The target is a DUF5753 domain-containing protein from Nitrospira.

Target sequence: MTTYPPFDALRACIREVRAQGHVVTAPALAKPRFRAVAETVLGPMIRHAANVLLLEGVSASPIIELDVDLPHVAISLDGYAMGIYFWPSSDPDSIQWAVQSAGEYGQIHTVAYHALPPSRLASLVERTIEELFLRSVKRQELPTGERERIRAI

Starting binder sequence: MEREVFEEMTRKYGLSRFEAFQIGQAIRERAEPGEFEEALRELRRELERGNPSLASRLRAFLRRVRGR

A model of the two together, with the target as the first chain:
Amino acid sequence: MTTYPPFDALRACIREVRAQGHVVTAPALAKPRFRAVAETVLGPMIRHAANVLLLEGVSASPIIELDVDLPHVAISLDGYAMGIYFWPSSDPDSIQWAVQSAGEYGQIHTVAYHALPPSRLASLVERTIEELFLRSVKRQELPTGERERIRAI
Amino acid sequence: MEREVFEEMTRKYGLSRFEAFQIGQAIRERAEPGEFEEALRELRRELERGNPSLASRLRAFLRRVRGR
């Protein structure tokens, strides 16, 4: 016997209960799950996004810190003090992400991993970077006081 | 106020931008409704005092509420 049944009905049942907002996965699995997603999908995607930005003349830094107390993956738009952070949720079946803009403690988004197949994650990353870039361009058109943060770098 | 607190944590105390962001969000999540602004004011007062141990205390707080 070289294969096992996939247990698709059981997996669907567990996923449905989780989608209703119930935590059924052990909390200790949150970081391993995030690490797996970061190594196989999110990290490569973030590096690719940074490379695309660099080829278009926009300085960006991919950040992948998985062997630390607070694991995270991020892309920073270096000249604009803005970025996107992803990190494990306390719910092991979800990822958390937020836009980081200096001094803004804004919306944290929590999304189940099953709701973010690679194509949706790519769209999320692309749209969010696009929004950040456009926002940073508008800040460069504002009075000097609005650009004070950039000089502090 | 949030910007000032974030910038002092990163510039004056050498916390990473991710650490500073997470500290602020942890305070927001743990605060009772209406208490977040007061918690930030207290953090700002601590930052203004210039205690050299504050960065390590903030990292310990963050590890306690996020890490493990």

The structures and the binding outcomes described here were all computed; none was measured in the laboratory.

The first variant carried one change, R3Y, near the start of the binder's helix 1. R3 lay close to the target's R139, a pairing of like charges that offered no attraction. R3Y was predicted to leave the complex with the target unchanged. In the model, Y3 gave up the charge and rested against the target's G103. A likely reason for the small effect is that glycine, having no side chain, gives an aromatic ring little to pack against. The working design kept R3.

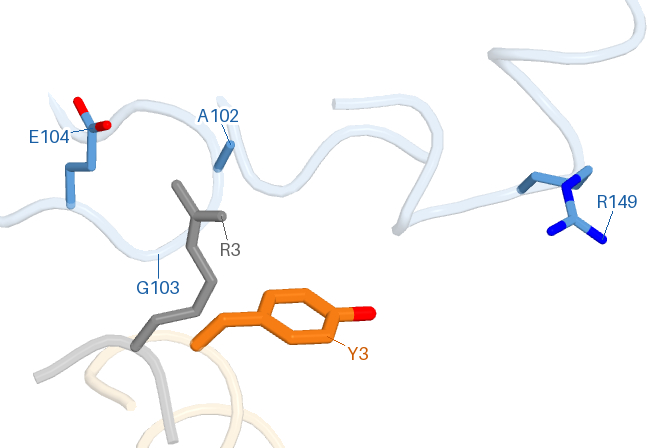
Close-up of R3Y, with the old side chain in gray, the new one in orange and the target's A102, G103, E104 and R149 in blue. Throughout, dashed lines are the polar contacts of just the one model drawn; some don't hold up in repeat predictions, and the text doesn't count them.

The next variant, R68H, changed the last residue of the binder, in the loop that follows helix 4. R68 came only marginally near the target's K31, another positively charged residue. The predicted effect of R68H on binding was null. H68 hovered at the same distance from K31, no better engaged than the arginine had been. The position seems to have been too far out on the rim for the swap to matter. R68 stayed in the working design.

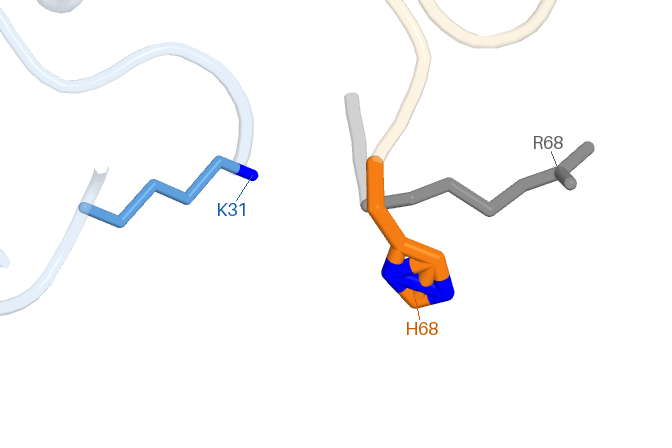
Close-up of R68H beside the target's K31.

Two glutamates were then changed together: E7R in helix 1 and E29Q toward the end of helix 2. E7 had no lasting contact with the target, and E29 only grazed the target's I108. This variant was predicted to bind as strongly as the working design. R7 came within marginal reach of the target's I153, and Q29 stayed where E29 had been, at the edge of I108. Reversing one charge and neutralizing another probably mattered little because neither side chain was doing real work at the interface. Both glutamates were retained.

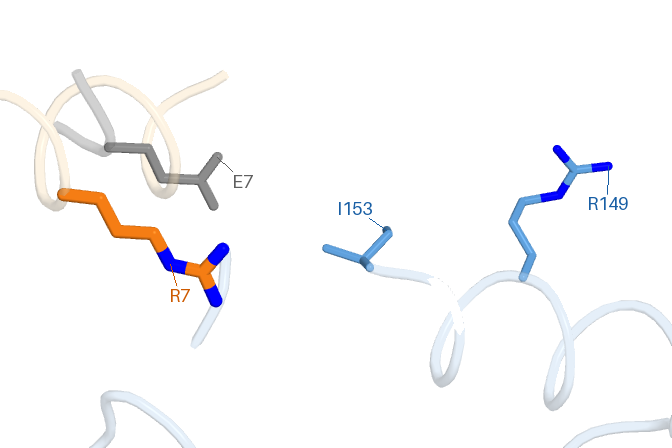
Close-up of E7R, with the target's R149 and I153 drawn.

In helix 4, R57K exchanged one positively charged side chain for another. R57 had no lasting contact with the target. After R57K, the binder was expected to bind as before. K57 also stayed clear of the target. With the charge preserved and no contact to disturb, an unchanged prediction is what one would expect. The working design went on with R57.

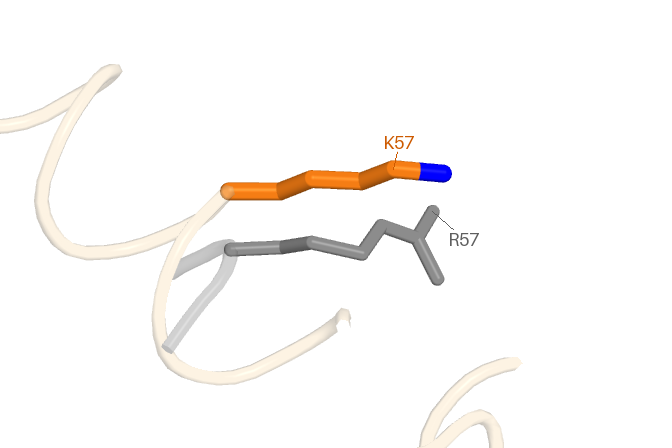
Close-up of R57K, where no target residue lies close enough to be drawn.

The next variant paired F18N, in the middle of helix 2, with G67E, near the end of helix 4. F18 packed against four target residues, L70, H72, Y85 and W87, a largely hydrophobic and aromatic patch. G67 lay loosely near the target's K31, D69 and L70. Together, F18N and G67E were predicted to destabilize the complex with the target. The variant could not be placed reliably, so its new contacts cannot be described. Asparagine is smaller and more polar than phenylalanine, which would suit such a patch poorly, but G67E came along with it and the loss cannot be assigned to either change alone. The working design kept F18 and G67.

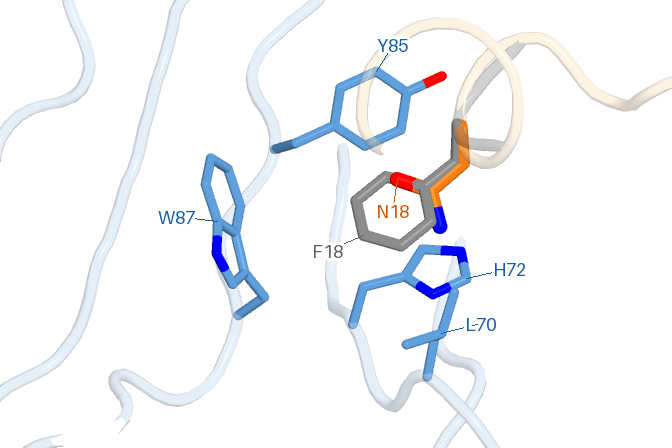
Close-up of F18N, with the variant laid onto the earlier design's pose and the target's L70, H72, Y85 and W87 drawn.

F18 was changed again, this time to a hydrophobic residue, in a variant that joined F18I with Q22Y. The two positions are neighbors, one helical turn apart on helix 2. F18 had the four partners just named, and Q22 packed on one of them, the target's W87. The predicted effect of the pair on binding was unfavorable. Again the model gave no dependable position for the new side chains. Isoleucine keeps the hydrophobic character of phenylalanine but lacks its ring, which may have cost packing against Y85 and W87; the added bulk of Y22 could equally have contributed. Neither change was carried forward.

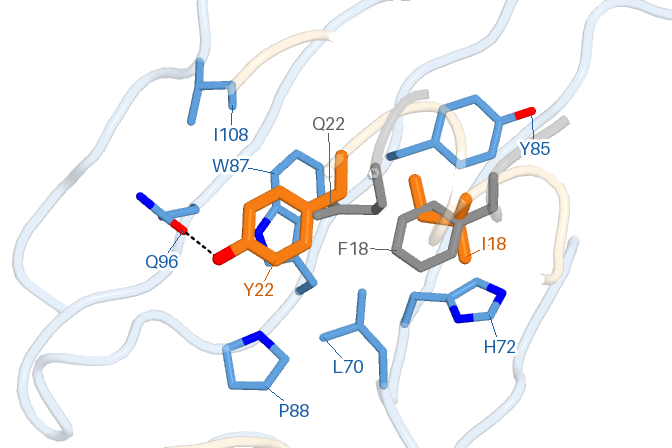
Close-up of F18I and Q22Y, with the target's L70, H72, Y85, W87, P88, Q96 and I108 drawn.

The following variant combined E2L, at the start of helix 1, with Q22W in helix 2. E2 packed on the target's Y105 and its side chain hydrogen-bonded to that residue's backbone, while Q22 again packed on W87. This variant was predicted to bind more weakly than the working design. No trustworthy arrangement of L2 or W22 was available. What is certain is that a leucine side chain cannot form the hydrogen bond that E2 made, and that loss may have contributed. How much was due to the much larger W22 remains open. E2 and Q22 both stayed.

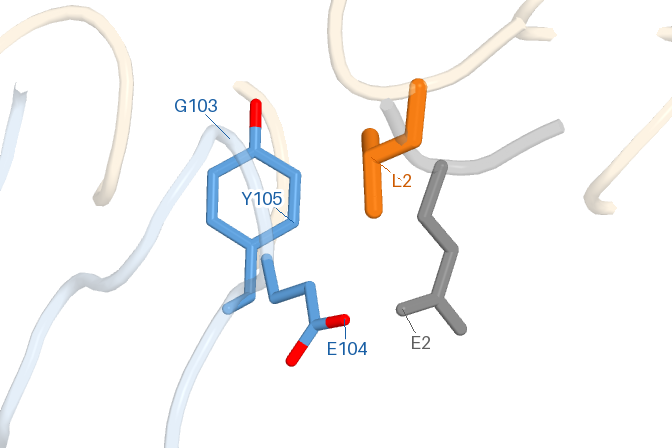
Close-up of E2L, with the target's G103, E104 and Y105 drawn.

Three positively charged residues were changed at once in R17K, R28H and R63M. R17, in helix 2, packed on the target's A81. R28, farther along the same helix, was only loosely near the target's Y105. R63, in helix 4, packed on the target's D69, a residue of opposite charge. After these changes, the binder likely bound more loosely. The model did not settle on a pose for the variant, so the fate of each contact is unknown. The earlier contacts do not explain the result, and with three changes made together none can be singled out. The working design retained all three arginines.

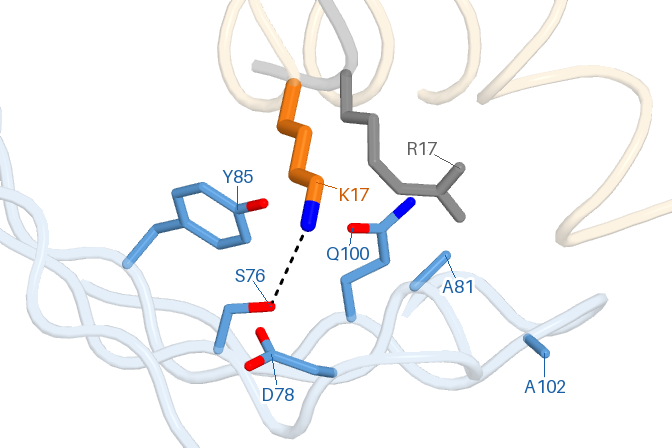
Close-up of R17K, with the target's S76, D78, A81, Y85, Q100 and A102 drawn.

F18 was then shortened to valine, with a change at the end of the chain: F18V and R68K. F18 still covered the target's L70, H72, Y85 and W87, and R68 was still only marginally near K31. F18V with R68K was predicted to destabilize the complex with the target. The new side chains could not be located with any assurance. Valine is smaller than phenylalanine and has no ring, so it probably filled less of the patch. Because R68K kept the charge at a barely engaged position, F18V is the likelier cause, though the variant does not prove it. F18 and R68 were kept.

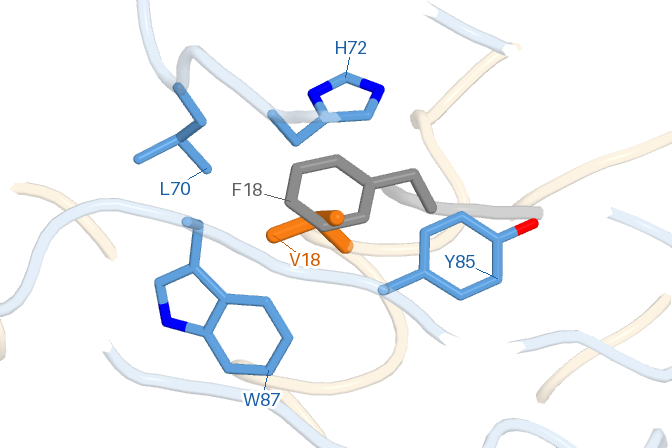
Close-up of F18V, with the target's L70, H72, Y85 and W87 drawn.

Another triple variant carried V5I and F6N in helix 1 and R68E at the end of the chain. V5 was only slightly in touch with the target's Y105, F6 packed on the target's Q100 and G103, and R68 remained at the fringe near K31. The predicted effect of the three changes on binding was null. I5 and E68 had no lasting contact, and N6 made only light approaches to Q100, G103 and Y105. The side-chain hydrogen bond from E2 to the backbone of Y105 also disappeared. These losses would suggest weaker binding, so the contacts do not account for the unchanged prediction. V5, F6 and R68 stayed in the working design.

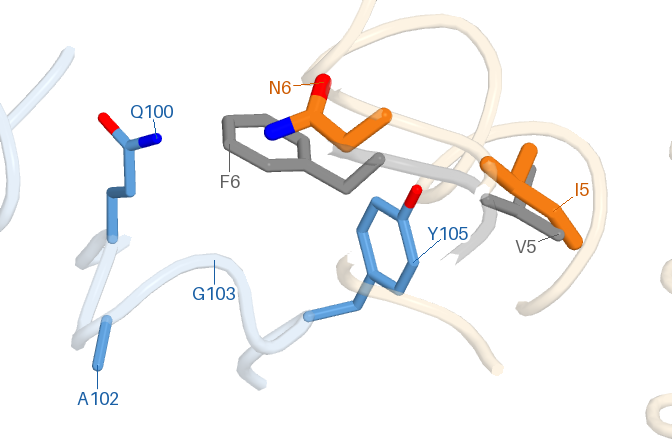
Close-up of V5I and F6N, with the target's Q100, A102, G103 and Y105 drawn.

Attention moved to the second half of helix 2 with G24I and R28H. Both G24 and R28 lay near the target's Y105 without firmly engaging it. This variant was predicted to bind far more strongly than the working design. The binder shifted on the target. I24 packed on Y105, while H28 packed on Y105 and G106 and its side chain hydrogen-bonded to the backbone of Y105. Elsewhere, the side chain of E2 now hydrogen-bonded to the backbone of G103 instead of Y105, and R3 packed on the target's Y80 and hydrogen-bonded to the backbone of G79. A plausible reason for the gain is that a hydrophobic side chain and an aromatic one replaced two weak contacts beside Y105, though their separate shares are unknown. The working design now carried both I24 and H28.

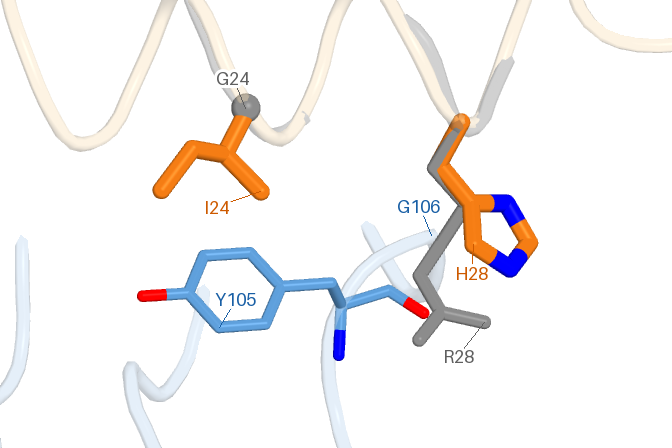
Close-up of G24I and R28H, with the old binder laid onto the new pose and the target's Y105 and G106 drawn.

From this new base, F21N changed a central residue of helix 2. F21 packed against the target's Y85, W87, A98, Q100 and Y105, a broad set of partners for one side chain. After F21N, the binder likely bound far more loosely. The model offered no firm position for N21. As this was the only change, the predicted loss belongs to it. Asparagine has neither the ring nor the hydrophobic surface of phenylalanine, which probably left these neighbors poorly covered. F21 remained.

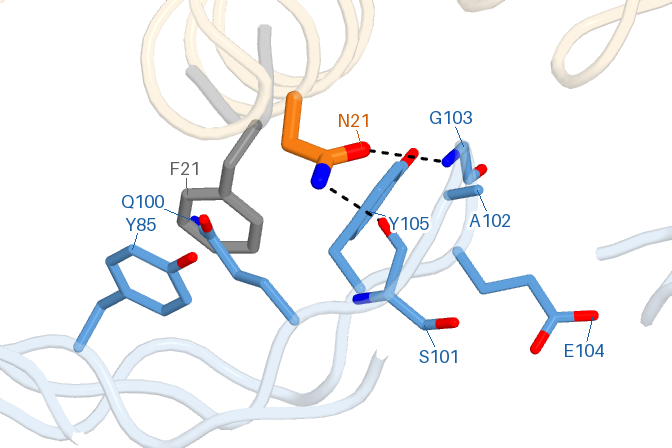
Close-up of F21N, with the target's Y85, Q100, S101, A102, G103, E104 and Y105 drawn.

The same position was changed again in F21S, together with F36W in helix 3 and R66W in helix 4. F21 had the broad contacts just described, F36 was only slightly in touch with Y105, and R66 packed on the target's L70. The three changes were predicted to destabilize the complex strongly. None of the new residues could be placed with confidence. Serine is small and polar, so the loss is consistent with F21N, but the two added tryptophans prevent a clean assignment. All three original residues stayed in the working design.

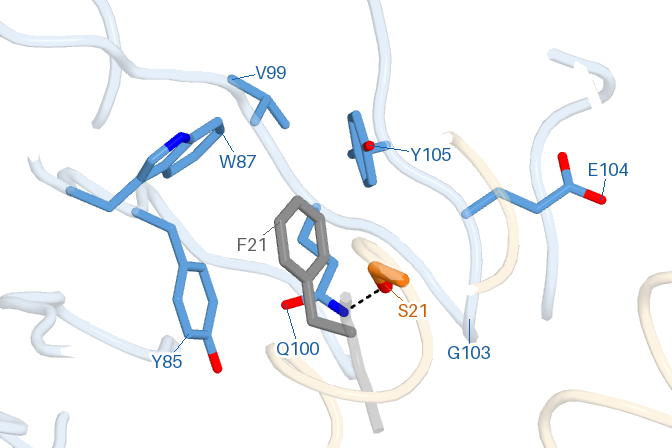
Close-up of F21S, with the target's Y85, W87, V99, Q100, G103, E104 and Y105 drawn.

The next variant combined Q22M, H28R and A55I. H28R restored the arginine of the starting binder while leaving I24 in place. Q22 packed on W87, H28 packed on Y105 and G106 and hydrogen-bonded through its side chain to the backbone of Y105, and A55, in helix 4, had no lasting contact with the target. The predicted effect on binding was strongly unfavorable. No clear picture of the new contacts emerged. Losing the histidine's contacts is one possible reason, but Q22M and A55I were changed at the same time. The working design kept Q22, H28 and A55.

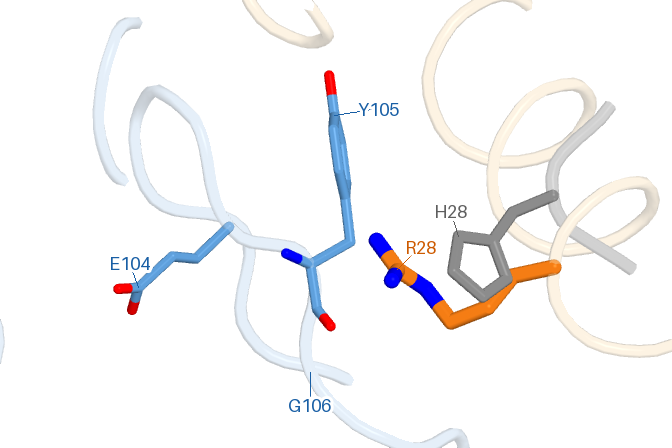
Close-up of H28R, with the target's E104, Y105 and G106 drawn.

R17K, part of an earlier triple variant, was then tried alone in the shifted pose. Here R17 packed on the target's I63. This variant was predicted to bind more strongly than the working design. K17 kept the packing on I63 and added a hydrogen bond to the target's S76 and a salt bridge with D78. The attraction between lysine and the oppositely charged D78 is a likely reason for the gain; the arginine carried the same charge but had not made that contact in the model. K17 joined the working design.

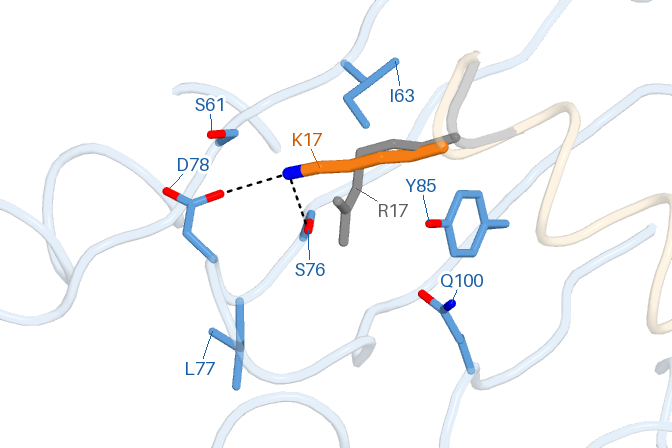
Close-up of R17K in the shifted pose, with the target's S61, I63, S76, L77, D78, Y85 and Q100 drawn.

Q25P placed a proline within helix 2. Q25 packed on the target's Y105 and I108, and its side chain hydrogen-bonded to the backbone of G106. After Q25P, the binder likely bound far more loosely. The position of P25 against the target could not be resolved. Proline cannot make the usual backbone hydrogen bond within a helix, and its side chain cannot replace the one Q25 made to G106; either deficit could have contributed. Q25 was retained.

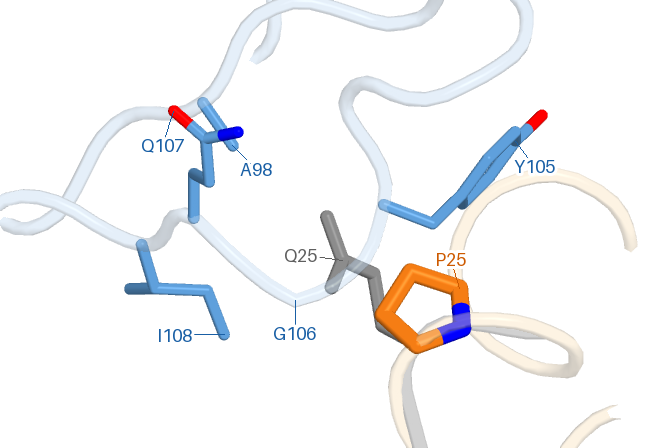
Close-up of Q25P, with the variant laid onto the earlier design's pose and the target's A98, Y105, G106, Q107 and I108 drawn.

The same position received a milder change in Q25N, alongside R63M and R66M in helix 4. Q25 had the contacts just described. R63 no longer had a lasting contact in the shifted pose, and R66 was only marginally near I108. The three changes were predicted to stabilize the complex with the target. N25 kept the side-chain hydrogen bond to the backbone of G106 and the packing on I108, though not that on Y105. M63 packed on D69 and L70, and M66 on L70 and W87. F21 also reached V99, L62 packed on L70, and H28 lost its hydrogen bond to Y105. The gain may reflect the hydrophobic methionines meeting L70 and W87, but the three changes were not separated. All three entered the working design.

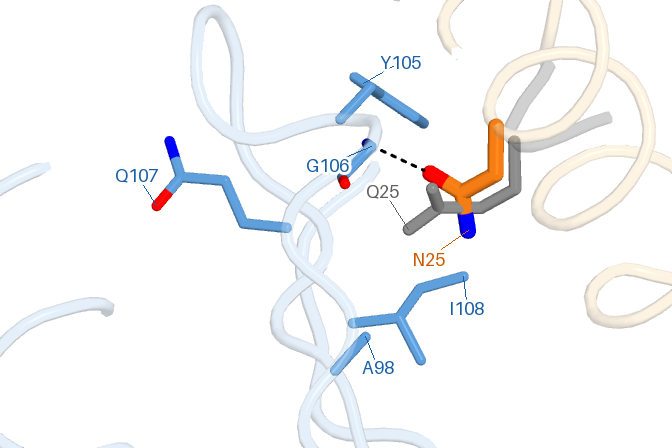
Close-up of Q25N, with the target's A98, Y105, G106, Q107 and I108 drawn.

F18I, seen earlier beside Q22Y, was now tested by itself. F18 still packed on the target's L70, H72, Y85 and W87. The predicted effect of F18I on binding was strongly unfavorable. I18 kept its packing on H72, Y85 and W87 but lost L70. Around it, R3 gave up its hydrogen bond to the backbone of G79 and its packing on Y80 and A81, and packed on Y105 instead. F6 also packed on Y105, and K17 gained a hydrogen bond to Y85. The smaller, ringless side chain probably filled the patch less well, and the added contacts did not make up for it. F18 stayed.

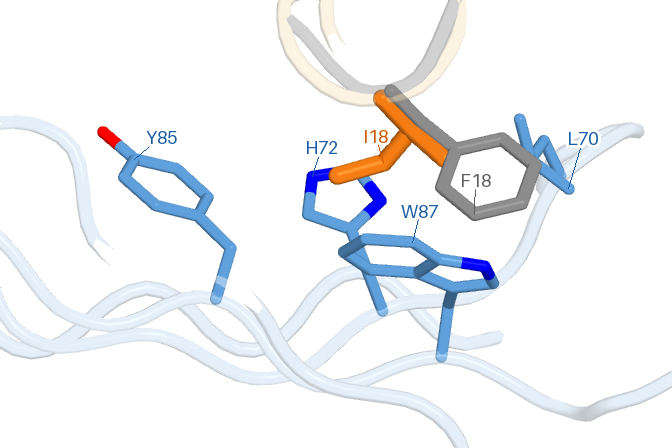
Close-up of F18I, with the old binder laid onto the new pose and the target's L70, H72, Y85 and W87 drawn.

R68E reversed the charge at the binder's final residue. In the current pose R68 had no lasting contact with the target. This variant was predicted to bind as strongly as the working design. E68 made no lasting contact either, although M66 lost its packing on W87. A charge this far from any partner probably had little to act on. The working design kept R68.

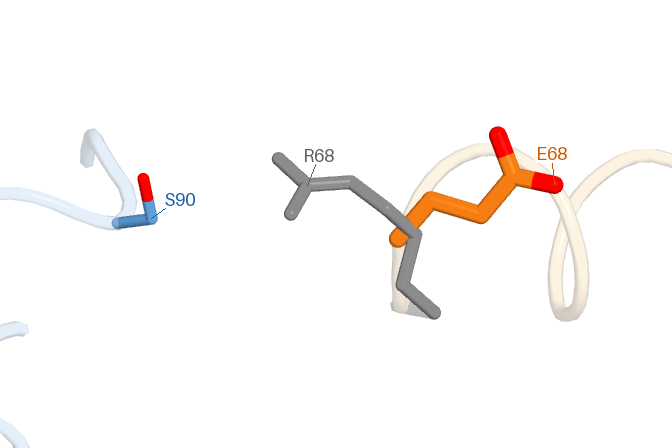
Close-up of R68E, with the target's S90 drawn.

The working design left at this point was the overall best: the starting binder with R17K, G24I, Q25N, R28H, R63M and R66M. It was predicted to bind far more strongly than the starting binder, through a confidently modelled interface.

Final binder sequence: MEREVFEEMTRKYGLSKFEAFQIINAIHERAEPGEFEEALRELRRELERGNPSLASRLRAFLMRVMGR

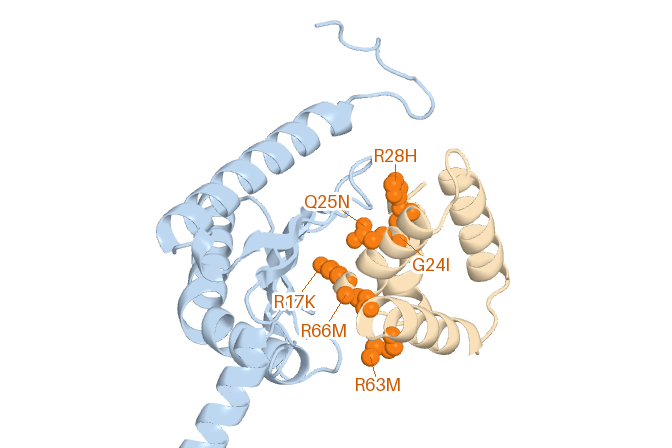
The whole final complex, with the target in pale blue, the binder in pale orange and the side chains that differ from the start shown as orange spheres.

For this target, the predictions favored a binder whose helix 2 carries most of the interface. Its center needs large aromatic side chains. F18 covered L70, H72, Y85 and W87, and isoleucine alone was a poor substitute; asparagine and valine also fared worse, each beside another change. F21 covered the strand residues around W87, A98 and Q100 as well as Y105, and asparagine alone was costly there. Small or polar residues are best avoided at both positions.

Around that core, the needs were more specific. Position 17 favored lysine, which could reach S76 and D78, once the binder had shifted. Near Y105, I24 and H28 together accompanied the largest single gain, though their shares were never separated. Position 25 needed a side chain able to hydrogen-bond to the backbone of G106; glutamine and asparagine both did so, while proline was strongly disfavored. Q22 was best left alone on present evidence, since tyrosine, tryptophan and methionine all appeared in weaker variants, always with other changes.

In helix 4, methionines at 63 and 66 suited the hydrophobic surface at L70 and W87, but their benefit was seen only together and with Q25N. At the start of helix 1, E2 and R3 reached the backbone of the G103 and G79 loops in the final pose. Keeping them is reasonable, although E2L was never tested alone and R3Y was neutral before the shift. The end of the chain was tolerant: histidine or glutamate at position 68 made no predicted difference when tried alone.

One caution applies throughout. R17K, R28H and R63M were unfavorable together in the original pose, yet each was later part of a favored variant. The predictions therefore favor judging a change in the pose where it will be used, and testing it alone before crediting or dismissing it.